# Substitutions in a minibinder for a bacterial MobA-like NTP transferase domain-containing protein

Target: MRIGAIILAAGEGKRLNGRIKALIQIGSVTFLDKAISLLDSPEICERIVVLGYKADEVKRALTFSNVSIAINDFWKNGMTSSLKVGTSNLSKNLDGFMVMPVDLPLLKKETLIKTLETFQKDSSKIVRPRYRKIPGHPVIFPIEFVEKIIELDDNLEPNTILKRSIDRVKYFDTDQSCVKDLDTEVELDLIL

Starting binder: MGLKYLEKFKNYLVKRNKDWESKPKAIQEMKKLAKKFSKKEKKIFYKALILYYRLRRKDFEKEQ

The two are predicted to dock like this:
């Protein structure tokens, strides 16, 4: 099974008082580095980091060599625009692609592995974790969904595709870390 | 609108020049019009965008 991972790190941290979200640290490890480390699995054959807001600064702070970097000039349009850049840069011969936002630094390896295992059992389905009916990340799409991402309006969220393909979505229940985004100073202070 | 215009637009986007300010502005304007594009026009436009994103990545990697 061959999965391309797309790490979404292009957004501005508006509620983080001028801090660059991807470079926020828990301990000595940035959110971006935690996401990259989490994606160290044999099924994941490539890792594309999508940058936008302060892309040069984020790139200079990056220490991993096993990722590639794509630039989203349209990062102000939101997550969908970044996902289009990521999917456009996927290599050939993939079974699916994984969407990993950078702002889930508490996400467990167990949840990543379960997402991959669930997709391996039926690679025709979109696989998504959830916590108490709240859908989370990471999400795996079958590779044929690349065109649907490219064609989606930037103002619509990727969840629109899931709503239009309800019979092709496989959920599994897991812990809160799959929905726990750290995007305010209050939430961040509670962790640090 | 015209398929020839969209092919010229595609050719403009994929030129290997460092016009990374004007090209995004042109893409944003074209995105506003894309809702009214025919199926053929959308196909050309989406192909142009994919090529642009790939070229943008390659140029960024070389500069950095």
């Amino acid at each position: 099974m061959r999965i391309g991972a797309i790490i979404l790190a292009a957004g501005e941290g508006k509620r983080l008082n001028g801090r660059i979200k991807a470079l926020i640290q828990i301990g000595s490890v940035t959110f971006l580095d935690k996401a990259i480390s989490l994606l160290d699995s044999p099924e994941i054959c490539e890792r594309i980091v999508v940058l936008g807001y302060k892309a040069d600064e984020v790139k200079r702070a990056l220490t991993f060599s096993n990722v590639s970097i794509a630039i989203n000039d349209f990062w102000k349009n939101g997550m969908t625009s970044s996902l289009k850049v990521g999917t456009s840069n996927l290599s050939k011969n993939l079974d699916g692609f994984m969407v990993m936002p950078v702002d889930l630094p508490l996400l467990k390896k167990e949840t990543l592995i379960k997402t991959l295992e669930t997709f391996q059992k039926d690679s025709s389905k979109i696989v998504r974790p959830r916590y108490r009916k709240i859908p989370g990340h990471p999400v795996i799409f079958p590779i044929e969904f690349v065109e649907k991402i490219i064609e989606l309006d930037d103002n619509l969220e990727p969840n629109t595709i899931l709503k239009r393909s309800i019979d092709r979505v496989k959920y599994f229940d897991t812990d809160q870390s799959c929905v726990k985004d750290l995007d305010t100073e209050v939430e961040l202070d509670l962790i640090l | 609108m015209g398929l020839k215009y969209l092919e010229k637009f595609k050719n403009y986007l994929v030129k290997r020049n460092k016009d990374w300010e004007s090209k995004p502005k042109a893409i944003q304007e074209m995105k506003k019009l894309a809702k009214k594009f025919s199926k053929k026009e959308k196909k050309i436009f989406y192909k142009a965008l994919i090529l642009y994103y790939r070229l943008r990545r390659k140029d960024f990697e070389k500069e950095q």

All structures and binding outcomes here are computed predictions, and none has been measured.

## Step 1: Pro24His, Tyr52His, Arg56Phe

Problem: The binder's Pro24 rests against target Asp73 and Phe74. Its Tyr52 hydrogen-bonds to Asp73, while its Arg56 salt-bridges that aspartate and touches target Ile71. Do these substitutions enhance predicted binding?

Solution: No, it is greatly diminished, with no reliable docking. Phenylalanine cannot form the salt bridge and histidine has less reach than tyrosine, so Asp73 may lose both partners.

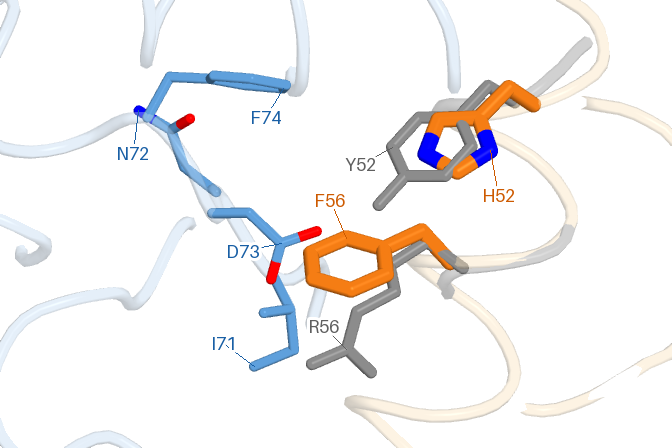
Arg56Phe and Tyr52His overlaid on the earlier pose near target Ile71, Asp73 and Phe74, with old side chains gray, new ones orange and target residues blue. These views use one predicted model apiece and draw its polar contacts as dashes; the discussion ignores those that don't recur across predictions.

## Step 2: Pro24Val, Lys31Gln, Arg54Leu

Problem: Besides Pro24, this changes binder Lys31, salt-bridged to target Asp154, and Arg54, hydrogen-bonded to the backbone of target Ser88. Does the target gain a stronger predicted partner?

Solution: No, a far weaker one, which the model cannot place with confidence. Leucine's side chain cannot hydrogen-bond and glutamine lacks a charge, so either loss could contribute.

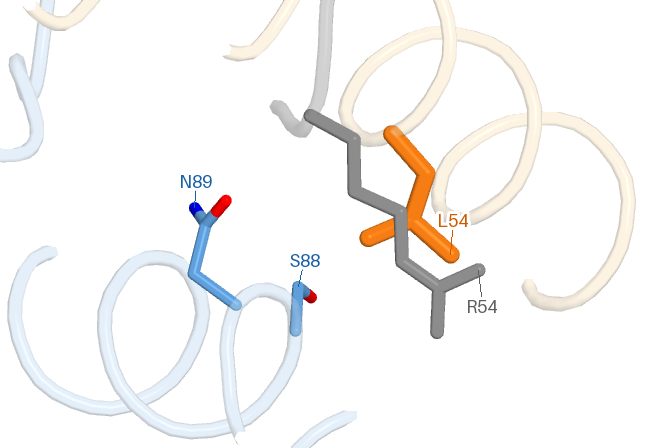
Arg54Leu overlaid on the earlier pose beside target Ser88 and Asn89.

## Step 3: Ile27Gln, Arg54Met

Problem: Binder Ile27 lies against target Phe74, and Arg54 bonds to target Ser88. Would replacing both change predicted binding?

Solution: Yes, it becomes much weaker, without a dependable pose. Methionine is long but lacks arginine's hydrogen-bond donors, and polar glutamine probably suits the aromatic ring less well than isoleucine.

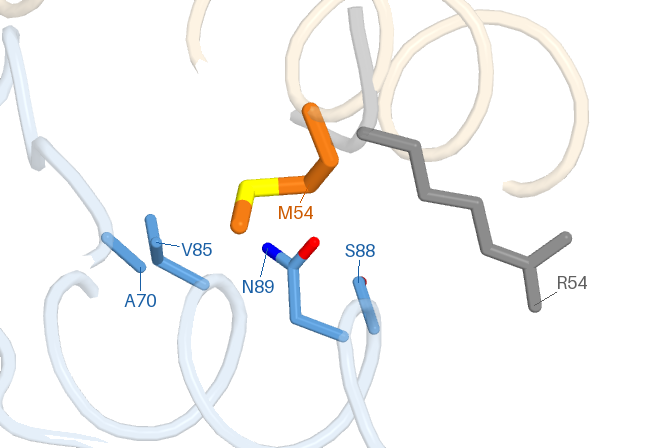
Arg54Met overlaid on the earlier pose near target Val85, Ser88 and Asn89.

## Step 4: Lys31Ile, Lys35Pro, Phe60Tyr

Problem: On the binder, Lys31 pairs with target Asp154, Lys35 grazes target Asp153, and Phe60 covers target Lys59, Ile69 and Ile71. Is modelled binding enhanced by this trio?

Solution: Yes, and the variant becomes the current lead. Tyr60 keeps both isoleucine contacts and adds a hydrogen bond to target Asp56, while Ile31 and Pro35 only brush the target. The new hydroxyl plausibly helps, though its effect is not isolated. The Asp154 salt bridge appears dispensable.

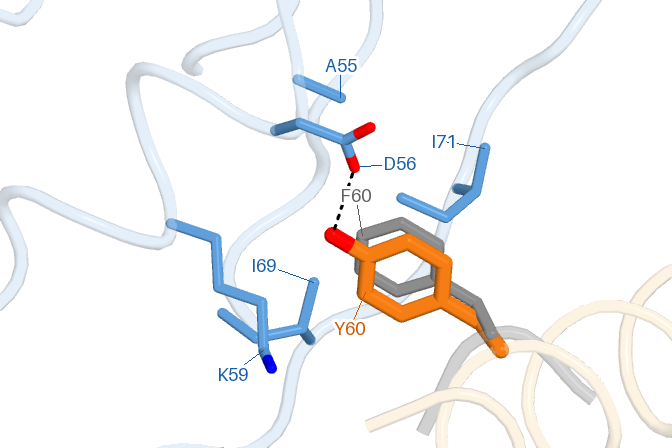
Phe60Tyr among target Asp56, Lys59, Ile69 and Ile71.

## Step 5: Gln28Ile, Arg56Lys, Arg57Val

Problem: Binder Gln28 hydrogen-bonds to target Asn77, Arg56 pairs with target Asp73, and Arg57 bonds to target Ser68 and touches Asn89. Is this variant predicted to be a stronger partner than the current lead?

Solution: No, a much weaker one, with its placement uncertain. Isoleucine and valine offer no side-chain hydrogen bonds, and lysine keeps arginine's charge without its broad, flat tip. Any of these could matter.

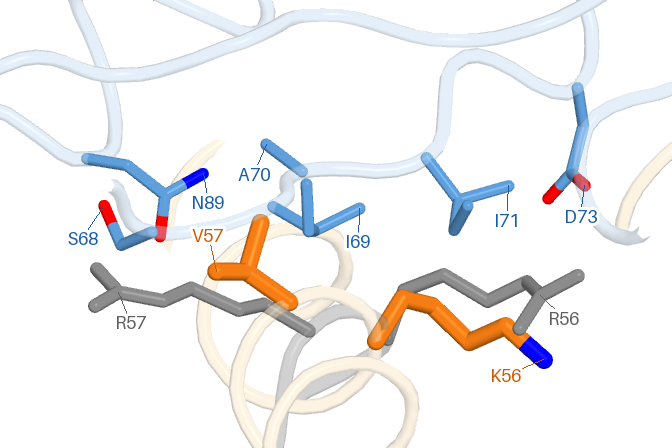
Arg57Val and Arg56Lys overlaid on the earlier pose near target Ser68, Asp73 and Asn89.

## Step 6: Tyr46Ile, Arg54Tyr, Tyr60Trp

Problem: Binder Tyr46 leans on target Ile150 and Glu151, while Arg54 and Tyr60 bond to target Ser88 and Asp56, respectively. Would these substitutions alter expected binding?

Solution: Yes, it weakens sharply, and no trustworthy complex emerges. Tryptophan drops the hydroxyl that reached Asp56, and a rigid tyrosine may be unable to mimic Arg54's backbone bond.

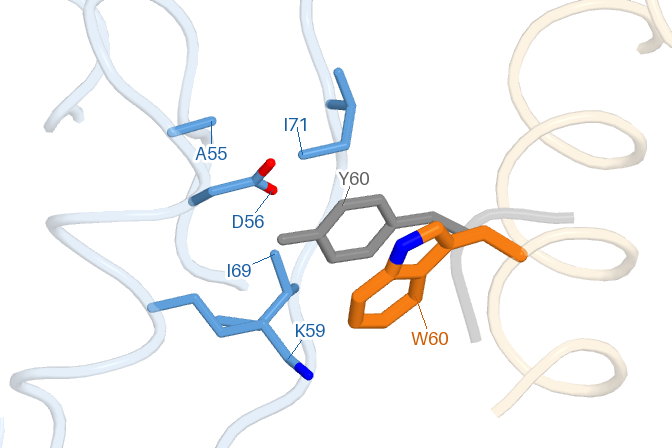
Tyr60Trp overlaid on the earlier pose near target Asp56, Ile69 and Ile71.

## Step 7: Tyr46Arg, Ile50His

Problem: Binder Tyr46 and Ile50 share target Ile150, and Ile50 also meets target Ser88. Does changing both enhance computed binding?

Solution: No, it falls steeply, and the docking is unreliable. Arginine might seem a match for target Glu151, but two polar newcomers probably make poor neighbors for hydrophobic Ile150.

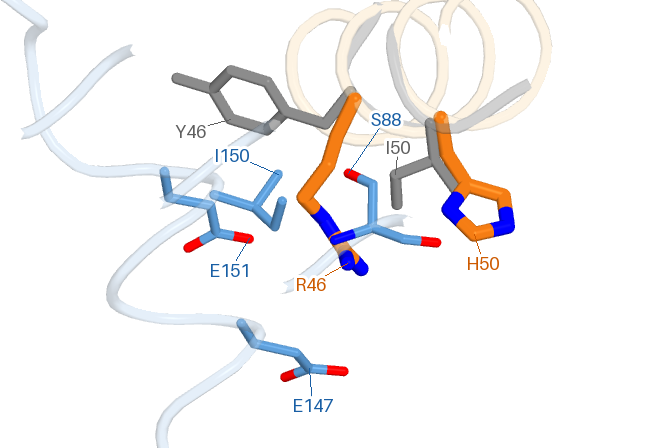
Tyr46Arg and Ile50His overlaid on the earlier pose near target Ser88, Ile150 and Glu151.

## Step 8: Ile31Lys, Tyr46Glu

Problem: Binder Ile31 skims target Phe74, Asn77 and Asp154, and Tyr46 adjoins target Ile150 and Glu151. Does this pair make a stronger predicted partner?

Solution: No, a far weaker one, lacking a convincing pose. The starting binder accommodated Lys31, so suspicion falls on Glu46, which target Glu151 could repel.

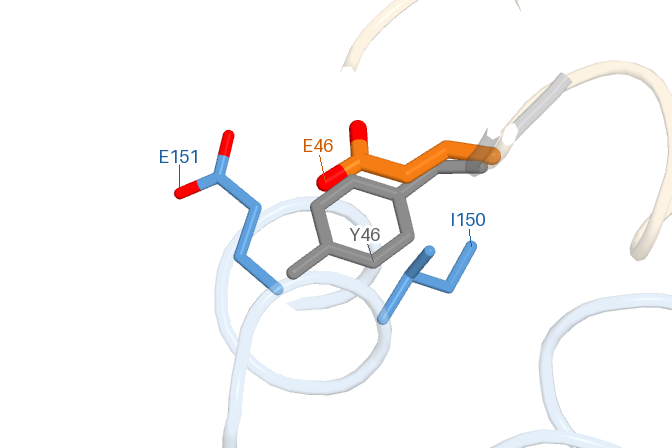
Tyr46Glu beside target Ile150 and Glu151.

## Step 9: Pro24Ala, Ile50Val

Problem: Binder Pro24 touches target Asp73 and Phe74, and Ile50 touches target Ser88 and Ile150. Would smaller side chains make any difference to modelled binding?

Solution: Yes, it is stronger, and both join the current lead. Ala24 and Val50 touch the same residues as before, so the contacts do not explain the gain. Both sites seem to accept compact nonpolar groups.

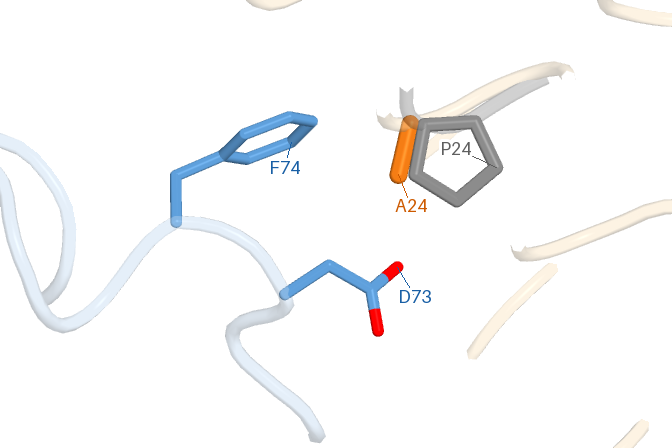
Pro24Ala beside target Asp73 and Phe74.

## Step 10: Ile31Thr, Arg56Lys, Arg57Asn

Problem: Binder Ile31 now contacts target Phe74 and Asp154. Arg56 engages target Ile71 and Asp73, and Arg57 spans target Ser68, Ala70 and Asn89. Is predicted binding enhanced here?

Solution: No, it is greatly diminished. Lys56 keeps the salt bridge but loses Ile71, Thr31 loses Phe74, and Asn57 retains Ala70 and Asn89 but not Ser68. Binder Ala24 also parts from Asp73, and Tyr60's bond to target Asp56 disappears. Charge alone may not be enough at binder position 56.

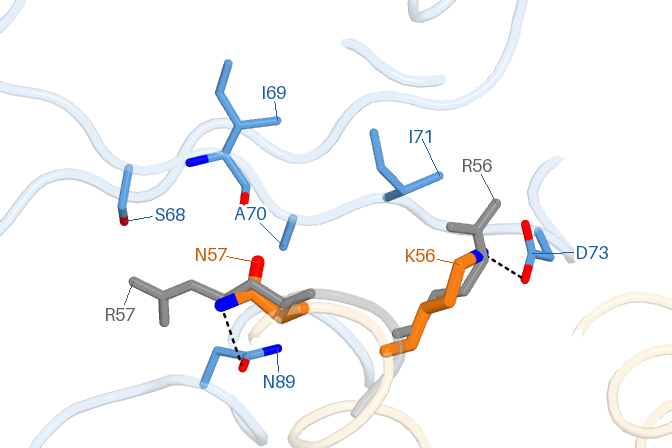
Arg57Asn and Arg56Lys near target Ser68, Ile71, Asp73 and Asn89.

## Step 11: Ile27Lys, Gln28Glu, Tyr53Glu

Problem: Binder Ile27 meets target Phe74, Gln28 bonds to target Asn77, and Tyr53 nestles among target Phe74, Lys84, Val85 and Ser88. Would three charged replacements give a stronger predicted partner?

Solution: No, a much weaker one, with no credible binding position. Losing the hydrophobic cover over Phe74 and Val85 probably outweighs any attraction between Glu53 and target Lys84.

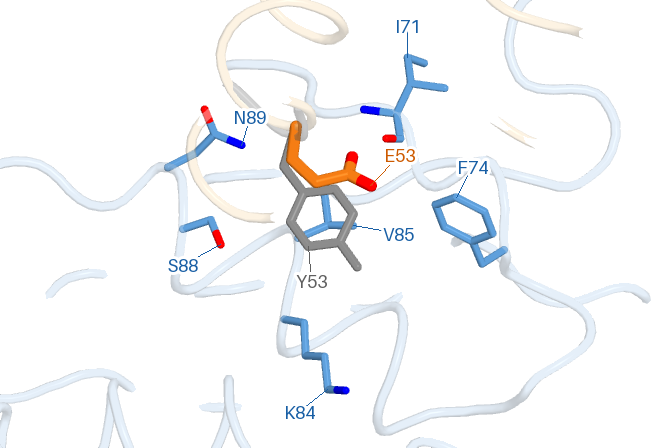
Tyr53Glu overlaid on the earlier pose among target Phe74, Lys84, Val85 and Ser88.

## Step 12: Lys15Asn, Arg57Ala, Glu63Ser

Problem: Binder Lys15 and Glu63 have no lasting target contacts, whereas Arg57 touches target Ala70 and bonds to Ser68 and the Asn89 backbone. Would this variant be expected to bind any differently?

Solution: Yes, more strongly, and all three enter the current lead. Ala57 touches only Ala70, while Asn15 and Ser63 stay off the interface. Binder Ile31 loses target Phe74, but the Tyr53 backbone gains a hydrogen bond to target Asn89. A small residue at 57 may let the helix settle closer, although the other substitutions could contribute.

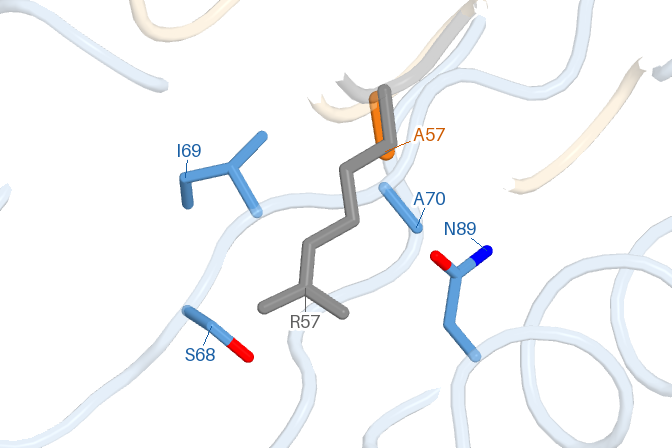
Arg57Ala near target Ser68, Ala70 and Asn89.

## Step 13: Glu7Lys, Ile27Val, Leu51Ala

Problem: Of these binder residues, only Ile27 consistently touches the target, at Phe74. Do the substitutions enhance computed binding?

Solution: No, it is essentially unaltered, so the current lead stays. Val27 still reaches Phe74, binder Ile31 regains it, and Lys7 and Ala51 remain uninvolved. A slightly smaller hydrophobic side chain seems sufficient at 27.

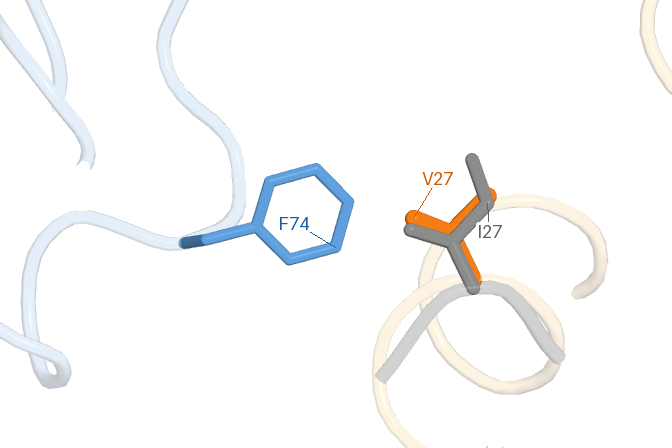
Ile27Val against target Phe74.

## Step 14: Val14Thr, Ser22Ala, Tyr46Ala

Problem: Binder Val14 and Ser22 lack persistent target contacts. Tyr46 lies on target Ile150 and Glu151, now also bonding to the latter's backbone. Is this variant a stronger predicted partner?

Solution: No, an equivalent one, and it is not carried forward. Thr14 and Ala22 add no steady contacts, and Ala46 hardly reaches the target. Binder Lys43 picks up Glu151 and Ile31 picks up Phe74, perhaps compensating. The ring at 46 appears optional.

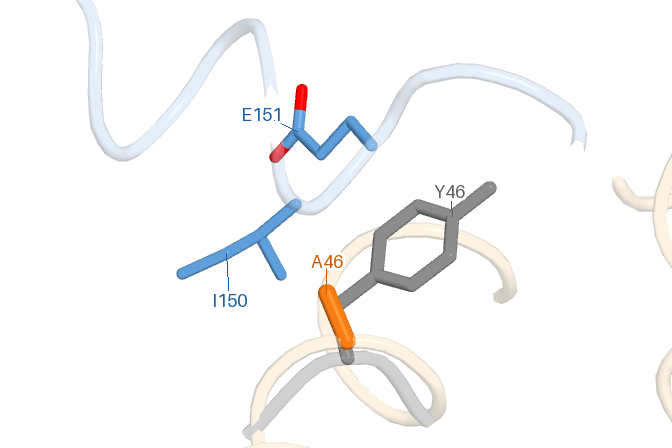
Tyr46Ala beside target Ile150 and Glu151.

## Step 15: Ile31Leu, Tyr46Arg, Arg56Met

Problem: Binder Ile31 touches target Asp154, Tyr46 meets target Ile150 and Glu151, and Arg56 holds target Ile71 and Asp73. Would replacing them shift predicted binding?

Solution: Yes, it becomes far weaker, with no well-defined complex. Methionine cannot salt-bridge Asp73, and Arg46 again puts a charge beside Ile150. Their effects cannot be separated from that of Leu31.

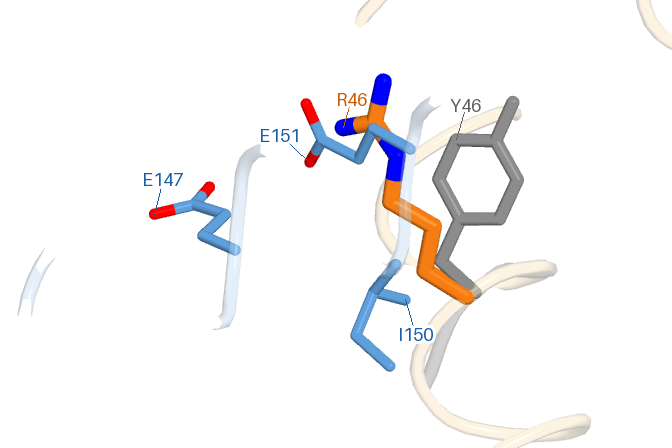
Tyr46Arg overlaid on the earlier pose near target Glu147, Ile150 and Glu151.

## Step 16: Ile31Met, Arg56Leu, Ala57Ile

Problem: Alongside Ile31 and Arg56, this changes binder Ala57, which sits against target Ala70. Is modelled binding enhanced?

Solution: No, it drops sharply, and the pose is uncertain. Leucine gives up the Asp73 salt bridge, and branched isoleucine may crowd the spot where alanine fits.

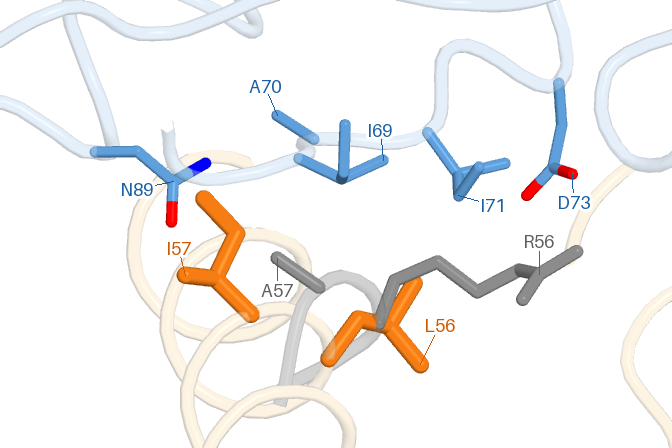
Arg56Leu and Ala57Ile overlaid on the earlier pose near target Ala70, Ile71 and Asp73.

## What this target wants

The best design is the lead from step 12: MGLKYLEKFKNYLVNRNKDWESKAKAIQEMIKLAPKFSKKEKKIFYKALVLYYRLRAKDYEKSQ

It combines the substitutions of steps 4, 9 and 12, has a confidently modelled interface, and is predicted to bind far better than the starting binder.

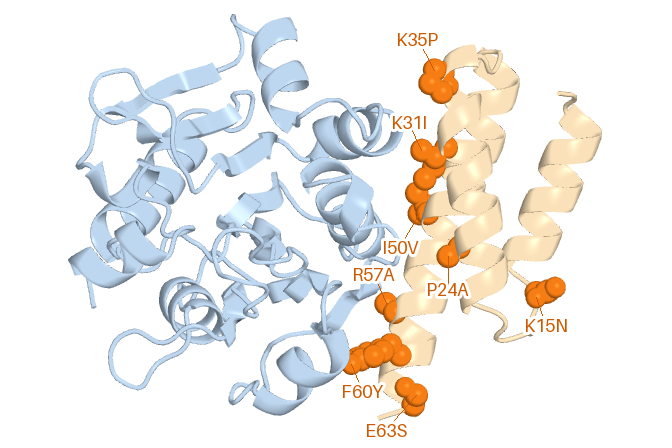
The final complex, with the target pale blue, the binder pale orange and side chains that differ from the start as orange spheres.

The predictions favor an interface carried mainly by the binder's third helix. There, Tyr52 and Arg56 hold target Asp73, Arg54 bonds to the Ser88 backbone, and Tyr53 covers Phe74 and Val85. Tyr60 adds a ring for target Ile69 and Ile71 and a hydroxyl for Asp56. Compact nonpolar residues suit binder positions 50 and 57.

On the second helix, the predictions favor alanine at 24 and isoleucine or valine at 27, both against target Phe74, with Gln28 bonding to target Asn77.

They discourage replacing binder Arg54 or Arg56, even with lysine at 56, and putting charges at 27, 46 or 53, although position 46 tolerates alanine. Because every step changed several residues together, each single-position preference remains an inference.